Target, a bacterial DUF6036 domain-containing protein: MRRPVDPAAVTRLLEALGRHARGPGGVYLTGGATALLLGWRGSTNDVDIKLDPEPDGVFEAIAALKNELDVNIELASPDLFIPELSDWRERSTFVGQFGPLRVFHYDLRAQALAKVARGADRDVSDVRAMLARGLVSREELRAAFESMRPRIIRFPRLDEARFADALARVCALEELT

Starting minibinder: MREMSDEEIEEYLERNRDRLGLYYEVYQSLSPAEKERFKREVRKLLRKAGNRSEDMILFIMQAAIQRVLRAIAKERSQ

Predicted complex (target, then binder):
Amino acid sequence: MRRPVDPAAVTRLLEALGRHARGPGGVYLTGGATALLLGWRGSTNDVDIKLDPEPDGVFEAIAALKNELDVNIELASPDLFIPELSDWRERSTFVGQFGPLRVFHYDLRAQALAKVARGADRDVSDVRAMLARGLVSREELRAAFESMRPRIIRFPRLDEARFADALARVCALEELT
Amino acid sequence: MREMSDEEIEEYLERNRDRLGLYYEVYQSLSPAEKERFKREVRKLLRKAGNRSEDMILFIMQAAIQRVLRAIAKERSQ
């Protein structure tokens, strides 16, 4: 079992990816890596990323880097679980440049909505933290949900009515007291 | 290095469905054409990686799904 990941480990990973890249590309952080770097979690088990566009040299390096840095790297992003928002790239938040790689936090609306759809206690806690910190608004989440609604049918584990109900519940929750 | 057949890829996905989690569910939801695209991406990535360690194969399956999902997302943005 790998050690829990801290912010320094994420930075070391991004630096290593930048050194291995042989051309430009985008790295979009999601899930626990975003929570860690934006500061509402102290650690995570995985570093979840999306490569877009995929840089030369990075894919080949990841397996070795997982062992070298003792970090579980996964290619996981919200578009695996919910319909992709058409403006997700524009809504992604720049983190920094690491060699030829531009690194972002994946569209926080989509990250929050994927957590709402999953609905585990950790996911709800994460969404509450994101709302309390002003990283997303209830209005933004509702609008984004409506824009993806027609495409929900393409996701067999996703039920439109249950997703809508889960979003309504999360949006009704009070901020921290 | 020998290519994985369609059948070998399907057997790997089934055998490893718990480790793949939601990636497995996404795969099951793909159309036949999208599944064929996935298998082509798997083979392409296996040639690119140059090894078949257990961690690399799992990573390749995940990466191939993401590539197919990017193609689907382009269709949806229209």
């Amino acid at each position: 079992m790998r050690r829990p990941v801290d912010p320094a480990a994420v930075t070391r990973l991004l630096e290593a990816l930048g050194r291995h890249a042989r051309g430009p590309g985008g790295v979009y952080l999601t899930g626990g890596a975003t929570a860690l770097l934006l500061g509402w979690r102290g650690s995570t088990n995985d570093v979840d990323i999306k490569l877009d566009p995929e840089p030369d040299g990075v894919f080949e390096a990841i397996a070795a880097l997982k062992n070298e840095l003792d970090v579980n790297i996964e290619l996981a992003s919200p578009d695996l679980f919910i319909p992709e928002l058409s403006d997700w790239r524009e809504r992604s938040t720049f983190v920094g440049q690491f060699g030829p790689l531009r690194v972002f936090h994946y569209d926080l609306r989509a990250q929050a909505l994927a957590k709402v759809a999953r609905g585990a206690d950790r996911d709800v806690s994460d969404v509450r933290a994101m709302l309390a910190r002003g990283l997303v608004s209830r209005e933004e989440l509702r609008a984004a949900f409506e824009s993806m609604r027609p495409r929900i049918i393409r996701f067999p584990r996703l039920d439109e009515a249950r997703f809508a109900d889960a979003l309504a519940r999360v949006c009704a929750l009070e901020e921290l007291t | 290095m020998r290519e994985m057949s369609d059948e070998e890829i399907e057997e790997y996905l089934e055998r490893n469905r718990d480790r793949l989690g939601l990636y497995y569910e996404v795969y099951q939801s793909l159309s036949p054409a999208e599944k064929e695209r996935f298998k082509r991406e798997v083979r392409k990535l296996l040639r690119k990686a140059g090894n078949r360690s257990e961690d690399m194969i799992l990573f390749i399956m995940q990466a191939a799904i993401q590539r197919v999902l990017r193609a689907i997302a382009k269709e949806r943005s229209q």

All structures and binding outcomes here come from computation rather than experiment.

## Design 1

In the binder's second helix, Leu22 and Val26 were both changed to Ile. Leu22 had rested against target Phe81 and Arg157, while Val26 grazed target Leu80. Relative to the starting design, the pair strengthened the predicted association and became the baseline.

Both isoleucines packed against target Leu80, and Ile22 kept its contact with target Phe81. Better coverage of this hydrophobic patch probably helped, even though binder Lys48 lost a salt bridge to target Glu54.

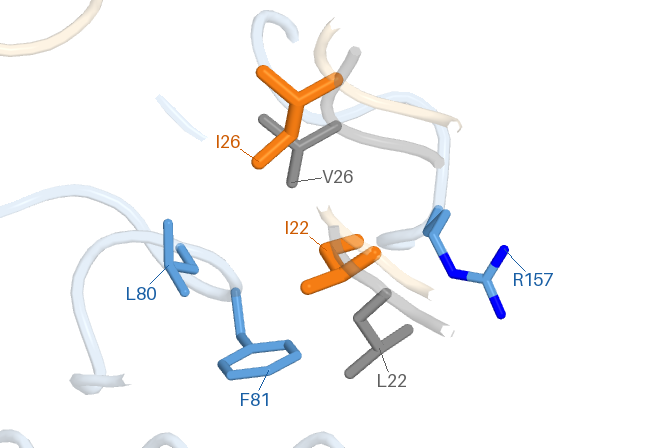
Leu22 to Ile and Val26 to Ile near target Leu80, Phe81 and Arg157, with old side chains gray, new ones orange and target residues blue. These views use one predicted model apiece and draw its polar contacts as dashes; the text goes by what most predictions agree on, which may be fewer bonds.

## Design 2

Ile26, which lay against target Leu80, was changed to Ser, and Leu69, which brushed it from the fourth helix, to Tyr. Per the model, this probably lowered affinity sharply.

No reliable bound structure emerged. A small polar serine may have uncovered the hydrophobic patch, or the tyrosine may have crowded it.

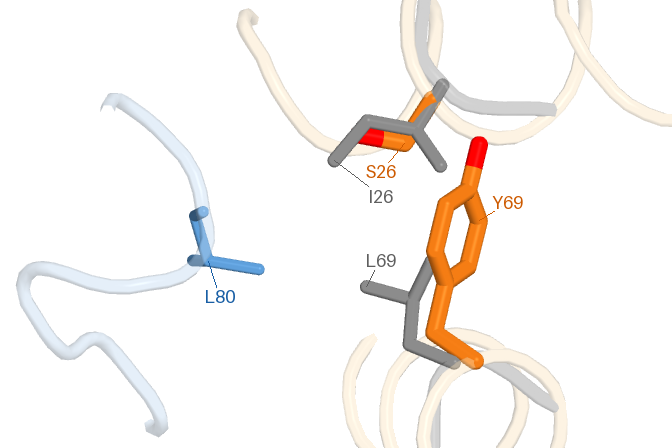
Leu69 to Tyr and Ile26 to Ser near target Leu80, overlaid on the earlier design's pose.

## Design 3

The fourth helix received Asp55 to His, Arg67 to Trp and Arg70 to Glu. Asp55 had barely reached target Lys66 and Asn67. Both arginines formed salt bridges with target Glu54, and Arg70 also hydrogen-bonded to the backbone of target Leu51. These changes greatly weakened predicted binding.

The binder could not be placed with confidence. Removing both positive partners of target Glu54 and putting a negative charge nearby was a plausible cause.

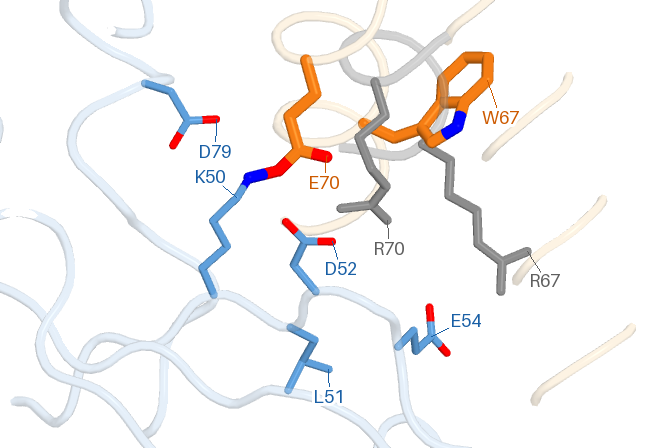
Arg70 to Glu and Arg67 to Trp near target Lys50, Leu51, Asp52 and Glu54.

## Design 4

Gln66, in light contact with target Lys50 and the region from Leu75 to Leu80, was changed to His. Arg70, a partner of target Leu51 and Glu54, was changed to Glu. With these changes, the binder's modelled hold loosened.

The pose was again uncertain. The charge reversal shared with Design 3 suggested that acidic target Asp52 and Glu54 disfavored Glu70, although it was never tested alone.

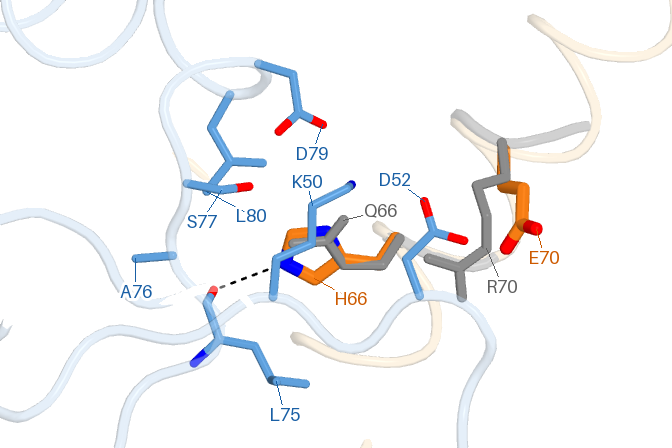
Gln66 to His and Arg70 to Glu near target Lys50, Asp52, Leu75 and Ser77.

## Design 5

This design combined Glu25 to Leu, Leu45 to Ile and Arg67 to His. Glu25 had paired with target Arg157, Leu45 in the third helix had packed on target Phe59, and Arg67 had paired with target Glu54. Predicted binding was greatly diminished.

No dependable complex was available to inspect. Leucine could not replace the salt bridge at position 25, and isoleucine's branching may have fitted poorly at 45, but the cause remained unresolved.

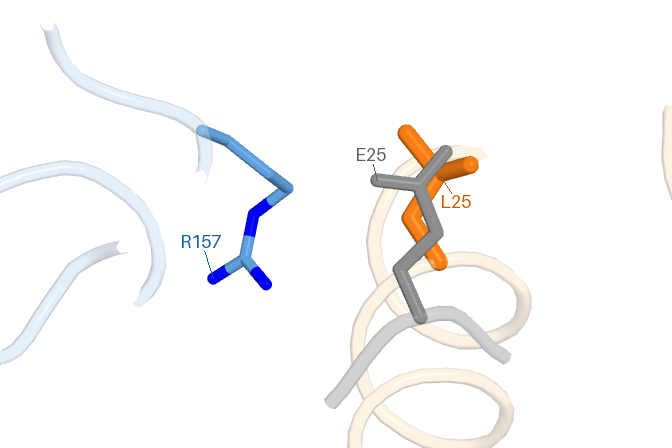
Glu25 to Leu near target Arg157.

## Design 6

The changes were Tyr23 to Glu, Phe59 to Met and Arg76 to Trp. Tyr23 had hydrogen-bonded to the backbone of target Leu75 and touched target Leu80. Binder Phe59 lay against target Ile62, Lys66 and Leu75, and Arg76 sat beside the like-charged target Arg154. Relative to the baseline, the predicted association was essentially unaltered, and the changes were dropped.

Glu23 lost the hydrogen bond, Met59 packed on target Phe59, Ile62, Ala63 and Leu75, and Trp76 met target Arg151. Methionine seemed an adequate hydrophobic substitute, though gains and losses may have cancelled.

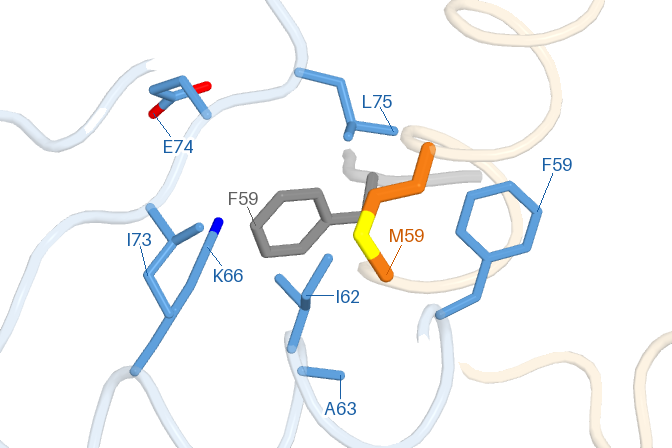
Binder Phe59 to Met among target Phe59, Ile62, Ala63, Lys66 and Leu75.

## Design 7

Asp55 was changed to Trp, Phe59 to Glu and Ile60 to Thr. Asp55 had grazed target Lys66 and Asn67, Phe59 had packed on target Ile62, Lys66 and Leu75, and Ile60 had no steady contact. Per the model, affinity probably fell steeply.

No convincing pose was found. Burying a carboxylate among the hydrophobic residues around binder position 59 would be costly, making Glu59 the likeliest suspect.

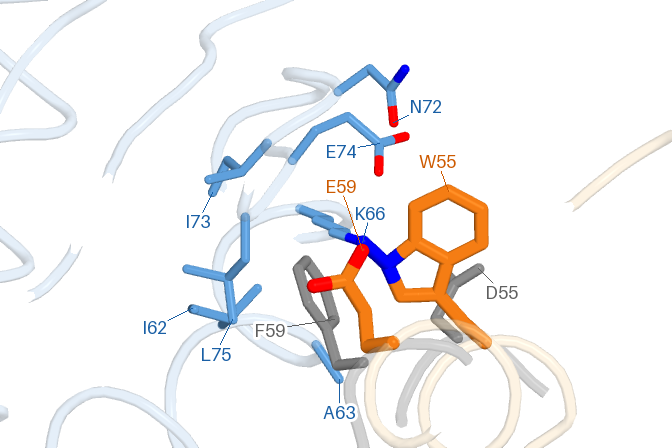
Binder Phe59 to Glu and Asp55 to Trp near target Ile62, Ala63, Lys66 and Leu75.

## Design 8

Ile60, without a lasting target contact, was changed to Arg, and Leu69, at the edge of target Leu80, to Phe. The pair weakened predicted binding severely.

The binder's placement was unreliable. As in Design 2, an aromatic ring at 69 may have been too bulky, although a long, charged Arg60 could also have disturbed the fit.

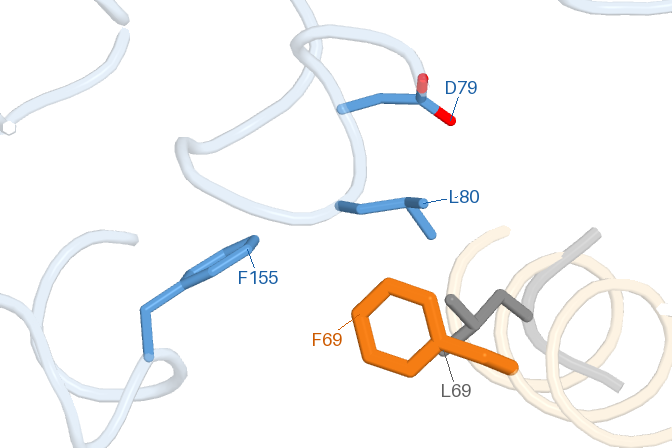
Leu69 to Phe near target Asp79, Leu80 and Phe155.

## Design 9

This design carried Tyr23 to His, Glu36 to Gln and Ile60 to Ala. Only Tyr23 had steady contacts, with the target's Leu75 backbone and Leu80. With these changes, the modelled hold tightened greatly, and the design became the baseline.

His23 kept both contacts and added packing on target Ala76. Ala60 just reached target Phe59, while Gln36 made no lasting contact. Binder Gln62 also gained a hydrogen bond to the target's Leu75 backbone. Smaller side chains at 23 and 60 may have let the helices settle more snugly, but no change was isolated.

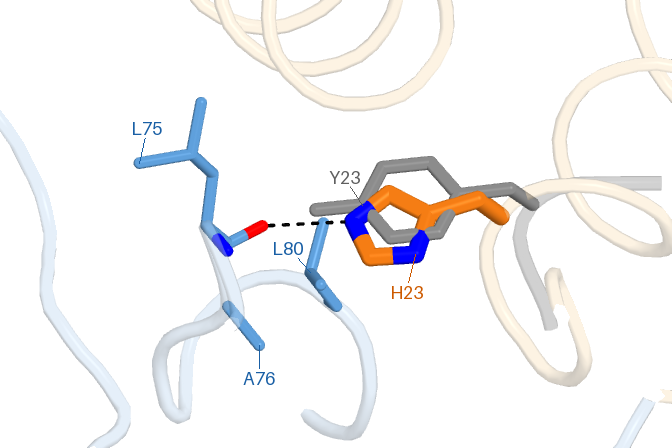
Tyr23 to His near target Leu75, Ala76 and Leu80.

## Design 10

Lys48, which packed on target Glu60, was changed to Tyr. Gln62, which lay against target Leu75 and hydrogen-bonded to its backbone, was changed to Lys. Computed binding was much diminished.

Tyr48 still touched target Glu60, while Lys62 traded the Leu75 contacts for a salt bridge with target Glu74. Binder Asp55 also lost its salt bridge to target Lys66. The new ion pair probably could not replace the backbone bond, though removing the positive charge at 48 may also have mattered.

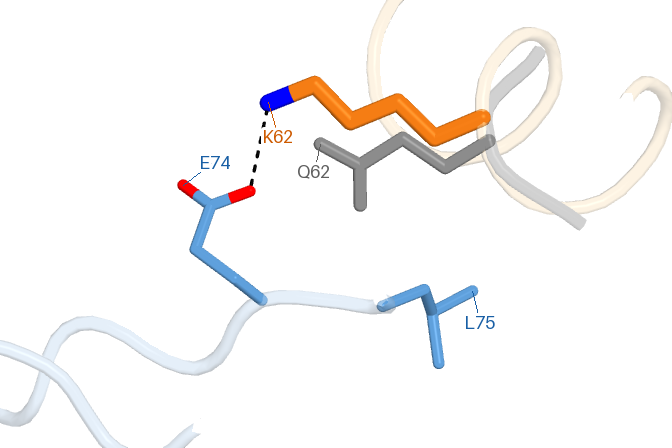
Gln62 to Lys near target Glu74 and Leu75.

## Design 11

Ala63 was changed to Leu and Gln66 to Tyr. Ala63 had touched target Phe59, and Gln66 had packed on target Leu75 and hydrogen-bonded to its backbone. Relative to the baseline, the pair strengthened the predicted association and was carried forward.

Leu63 reached target Glu54 as well as Phe59. Tyr66 packed on target Lys50, Leu75, Ala76 and Leu80, and hydrogen-bonded to both the side chain and backbone of target Ser77. Both larger residues appeared to fill available space, with tyrosine supplying a ring for packing and a hydroxyl for polar contacts.

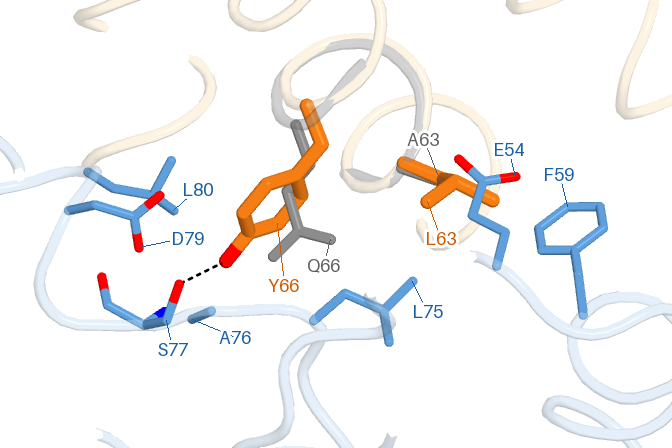
Gln66 to Tyr and Ala63 to Leu near target Glu54, Phe59, Leu75, Ser77 and Leu80.

## Design 12

Glu25, paired with target Arg157, was changed to Asp. Binder Phe59, nestled among target Ile62, Ala63, Lys66, Ile73 and Leu75, was changed to Tyr. Per the model, affinity probably stayed about the same, so the baseline stood.

Asp25 preserved the salt bridge. Tyr59 lost contact with target Lys66 but hydrogen-bonded to the backbone of target Ile73. Retaining the charge and the ring seemed sufficient, and the added bond brought no evident gain.

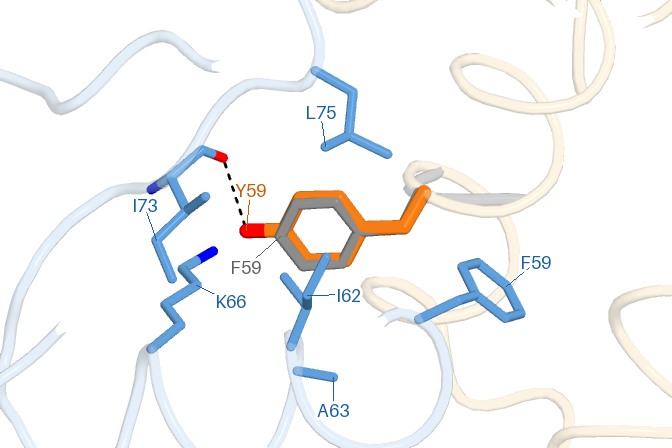
Binder Phe59 to Tyr among target Ile62, Ala63, Lys66, Ile73 and Leu75.

## Design 13

In the third helix, Arg40 was changed to Asp and Lys48 to Arg. Arg40 had no steady contact, whereas Lys48 now formed a salt bridge with target Glu60. The pair left predicted binding much as it was and was not kept.

Arg48 maintained the bridge, and Asp40 made no lasting contact. Either basic residue apparently suited position 48.

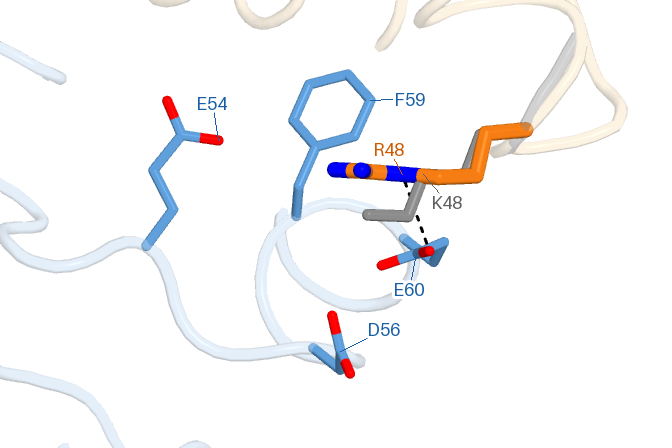
Lys48 to Arg near target Glu54, Asp56, Phe59 and Glu60.

## Design 14

The changes were Lys48 to Arg, Phe59 to Leu and Arg67 to His. Lys48 and Arg67 had paired with target Glu60 and Glu54, respectively, and Phe59 had occupied the patch around target Ile62 and Leu75. The modelled hold was about unchanged, and the baseline remained.

Arg48 kept its salt bridge, and His67 hydrogen-bonded to target Glu54. Leu59 retained target Ile62, Ala63 and Leu75 but lost Lys66 and Ile73. Histidine's acceptance here suggested that the other changes contributed to the loss in Design 5, although the baselines differed.

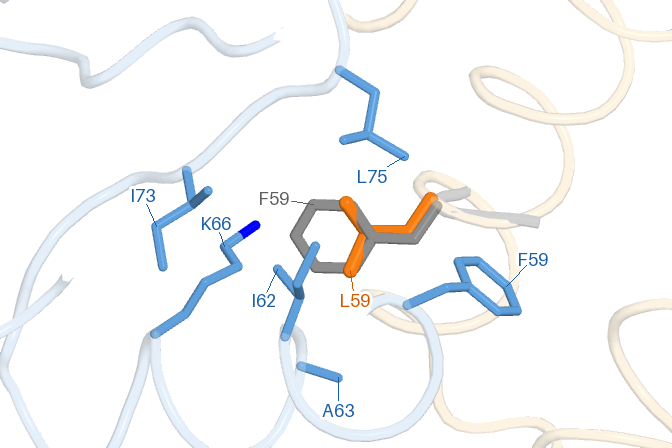
Binder Phe59 to Leu among target Ile62, Ala63, Lys66, Ile73 and Leu75.

## Design 15

Arg17, in the first helix and without steady target contact, was changed to Lys. Phe59, on the target's Ile62 and Leu75 patch, was changed to Leu. Predicted binding was largely unaffected, and neither change was retained.

Lys17 made no lasting contact, and Leu59 again covered target Ile62, Ala63 and Leu75. This hydrophobic core seemed to matter more than aromaticity.

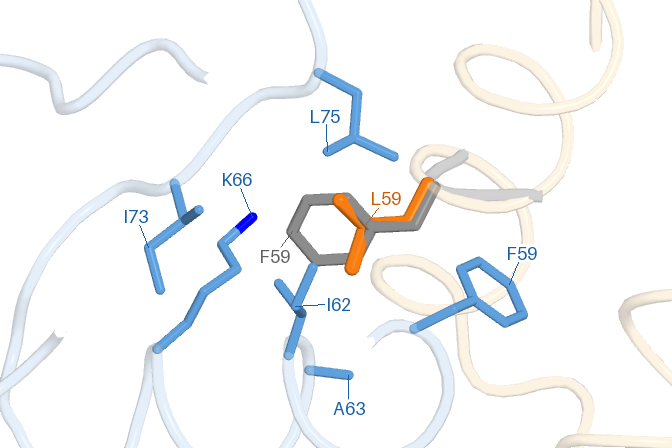
Binder Phe59 to Leu near target Ile62, Ala63 and Leu75.

## Design 16

Met56, which packed on target Phe59, was changed to Arg, and Leu69, which skimmed target Leu80, to Phe. Relative to the baseline, the predicted association weakened greatly.

Arg56 left target Phe59, touching target Ala63 and hydrogen-bonding to the target's Glu60 backbone. Phe69 packed on target Leu80 and Phe155, but binder Tyr66 lost its contacts with target Leu75 and Ser77. The ring at 69 may have displaced Tyr66, consistent with the earlier aromatic variants, though Arg56 could have shared responsibility.

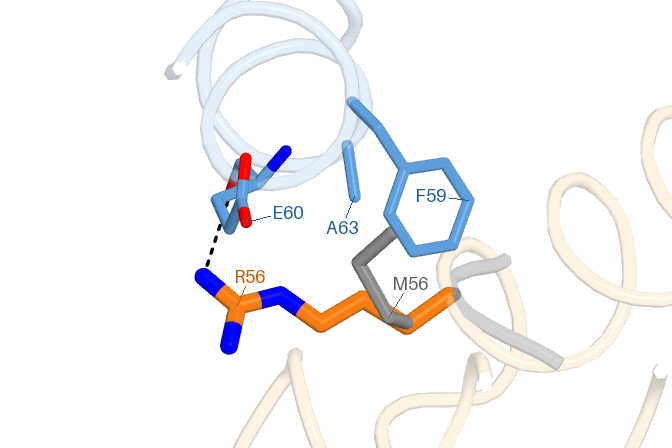
Met56 to Arg near target Phe59, Glu60 and Ala63.

## Design 17

Arg47, which had no steady contact, was changed to Ala, and Lys48, the partner of target Glu60, to Arg. Per the model, affinity probably changed little, and the baseline was kept.

Arg48 reproduced the packing and salt bridge, while Ala47 made no lasting contact. The charge at 47 appeared dispensable.

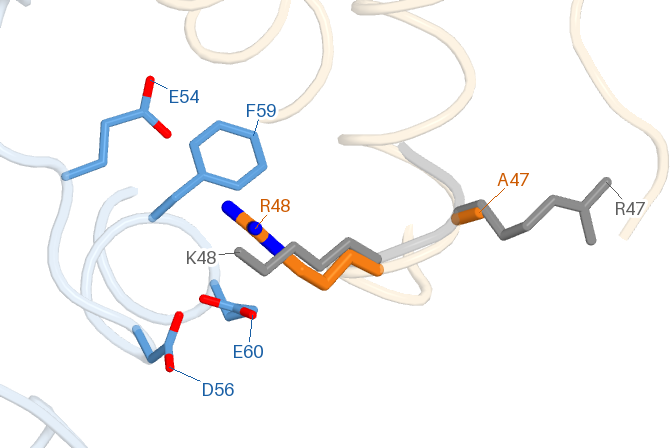
Lys48 to Arg and Arg47 to Ala near target Glu54, Asp56, Phe59 and Glu60.

## Design 18

Phe59, packed around target Ile62 and Leu75, was changed to Leu, and Arg67, paired with target Glu54, to His. These changes left predicted binding about level and were not adopted.

Leu59 kept the core contacts, and His67 again hydrogen-bonded to target Glu54. As in Design 14, that bond seemed able to stand in for the salt bridge.

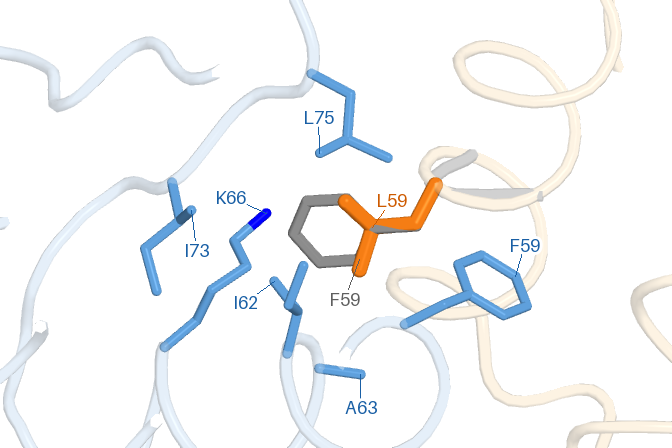
Binder Phe59 to Leu beside target Ile62, Ala63, Ile73 and Leu75.

## The resulting binder

Design 11 was the best overall, with a confidently modelled interface and far better predicted binding than the start. It carried Leu22 to Ile, Tyr23 to His, Val26 to Ile, Glu36 to Gln, Ile60 to Ala, Ala63 to Leu and Gln66 to Tyr.

Final sequence: MREMSDEEIEEYLERNRDRLGIHYEIYQSLSPAEKQRFKREVRKLLRKAGNRSEDMILFAMQLAIYRVLRAIAKERSQ

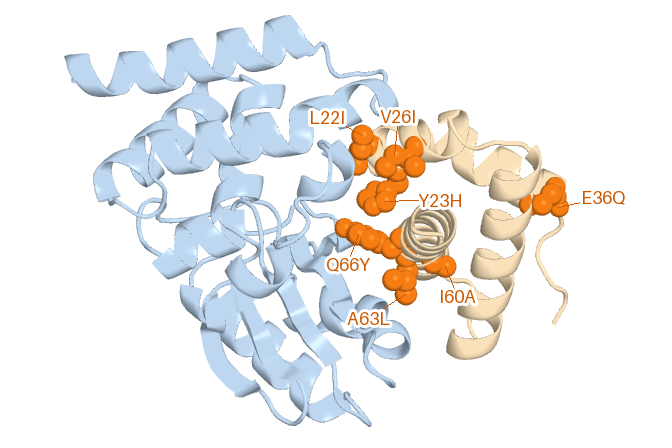
The whole final complex, with the target pale blue, the binder pale orange and side chains that differ from the start as orange spheres.

## What the predictions favored

The predictions favored hydrophobic coverage of the target's nonpolar patches. Binder Ile22 and Ile26 covered the region of target Leu80 and Phe81, while Leu45, Met56, a small Ala60 and Leu63 met target Phe59. Binder position 59, facing target Ile62, Ala63 and Leu75, accepted Phe, Tyr, Leu or Met. Between these patches, binder His23, Gln62 and Tyr66 combined packing with hydrogen bonds to the target's Leu75 backbone or Ser77.

At the edges, the favored binder residues complemented target charges: Glu or Asp at 25 for Arg157, Asp at 55 for Lys66, Lys or Arg at 48 for Glu60, and Arg at 70 with Arg or His at 67 for Glu54.

The predictions argued against aromatic residues at binder position 69, Glu at 59 or 70, Arg at 56 or 60, Ser at 26, and trading Gln62's backbone bond for a salt bridge. Each was tested alongside other changes, so these cautions remained inferences.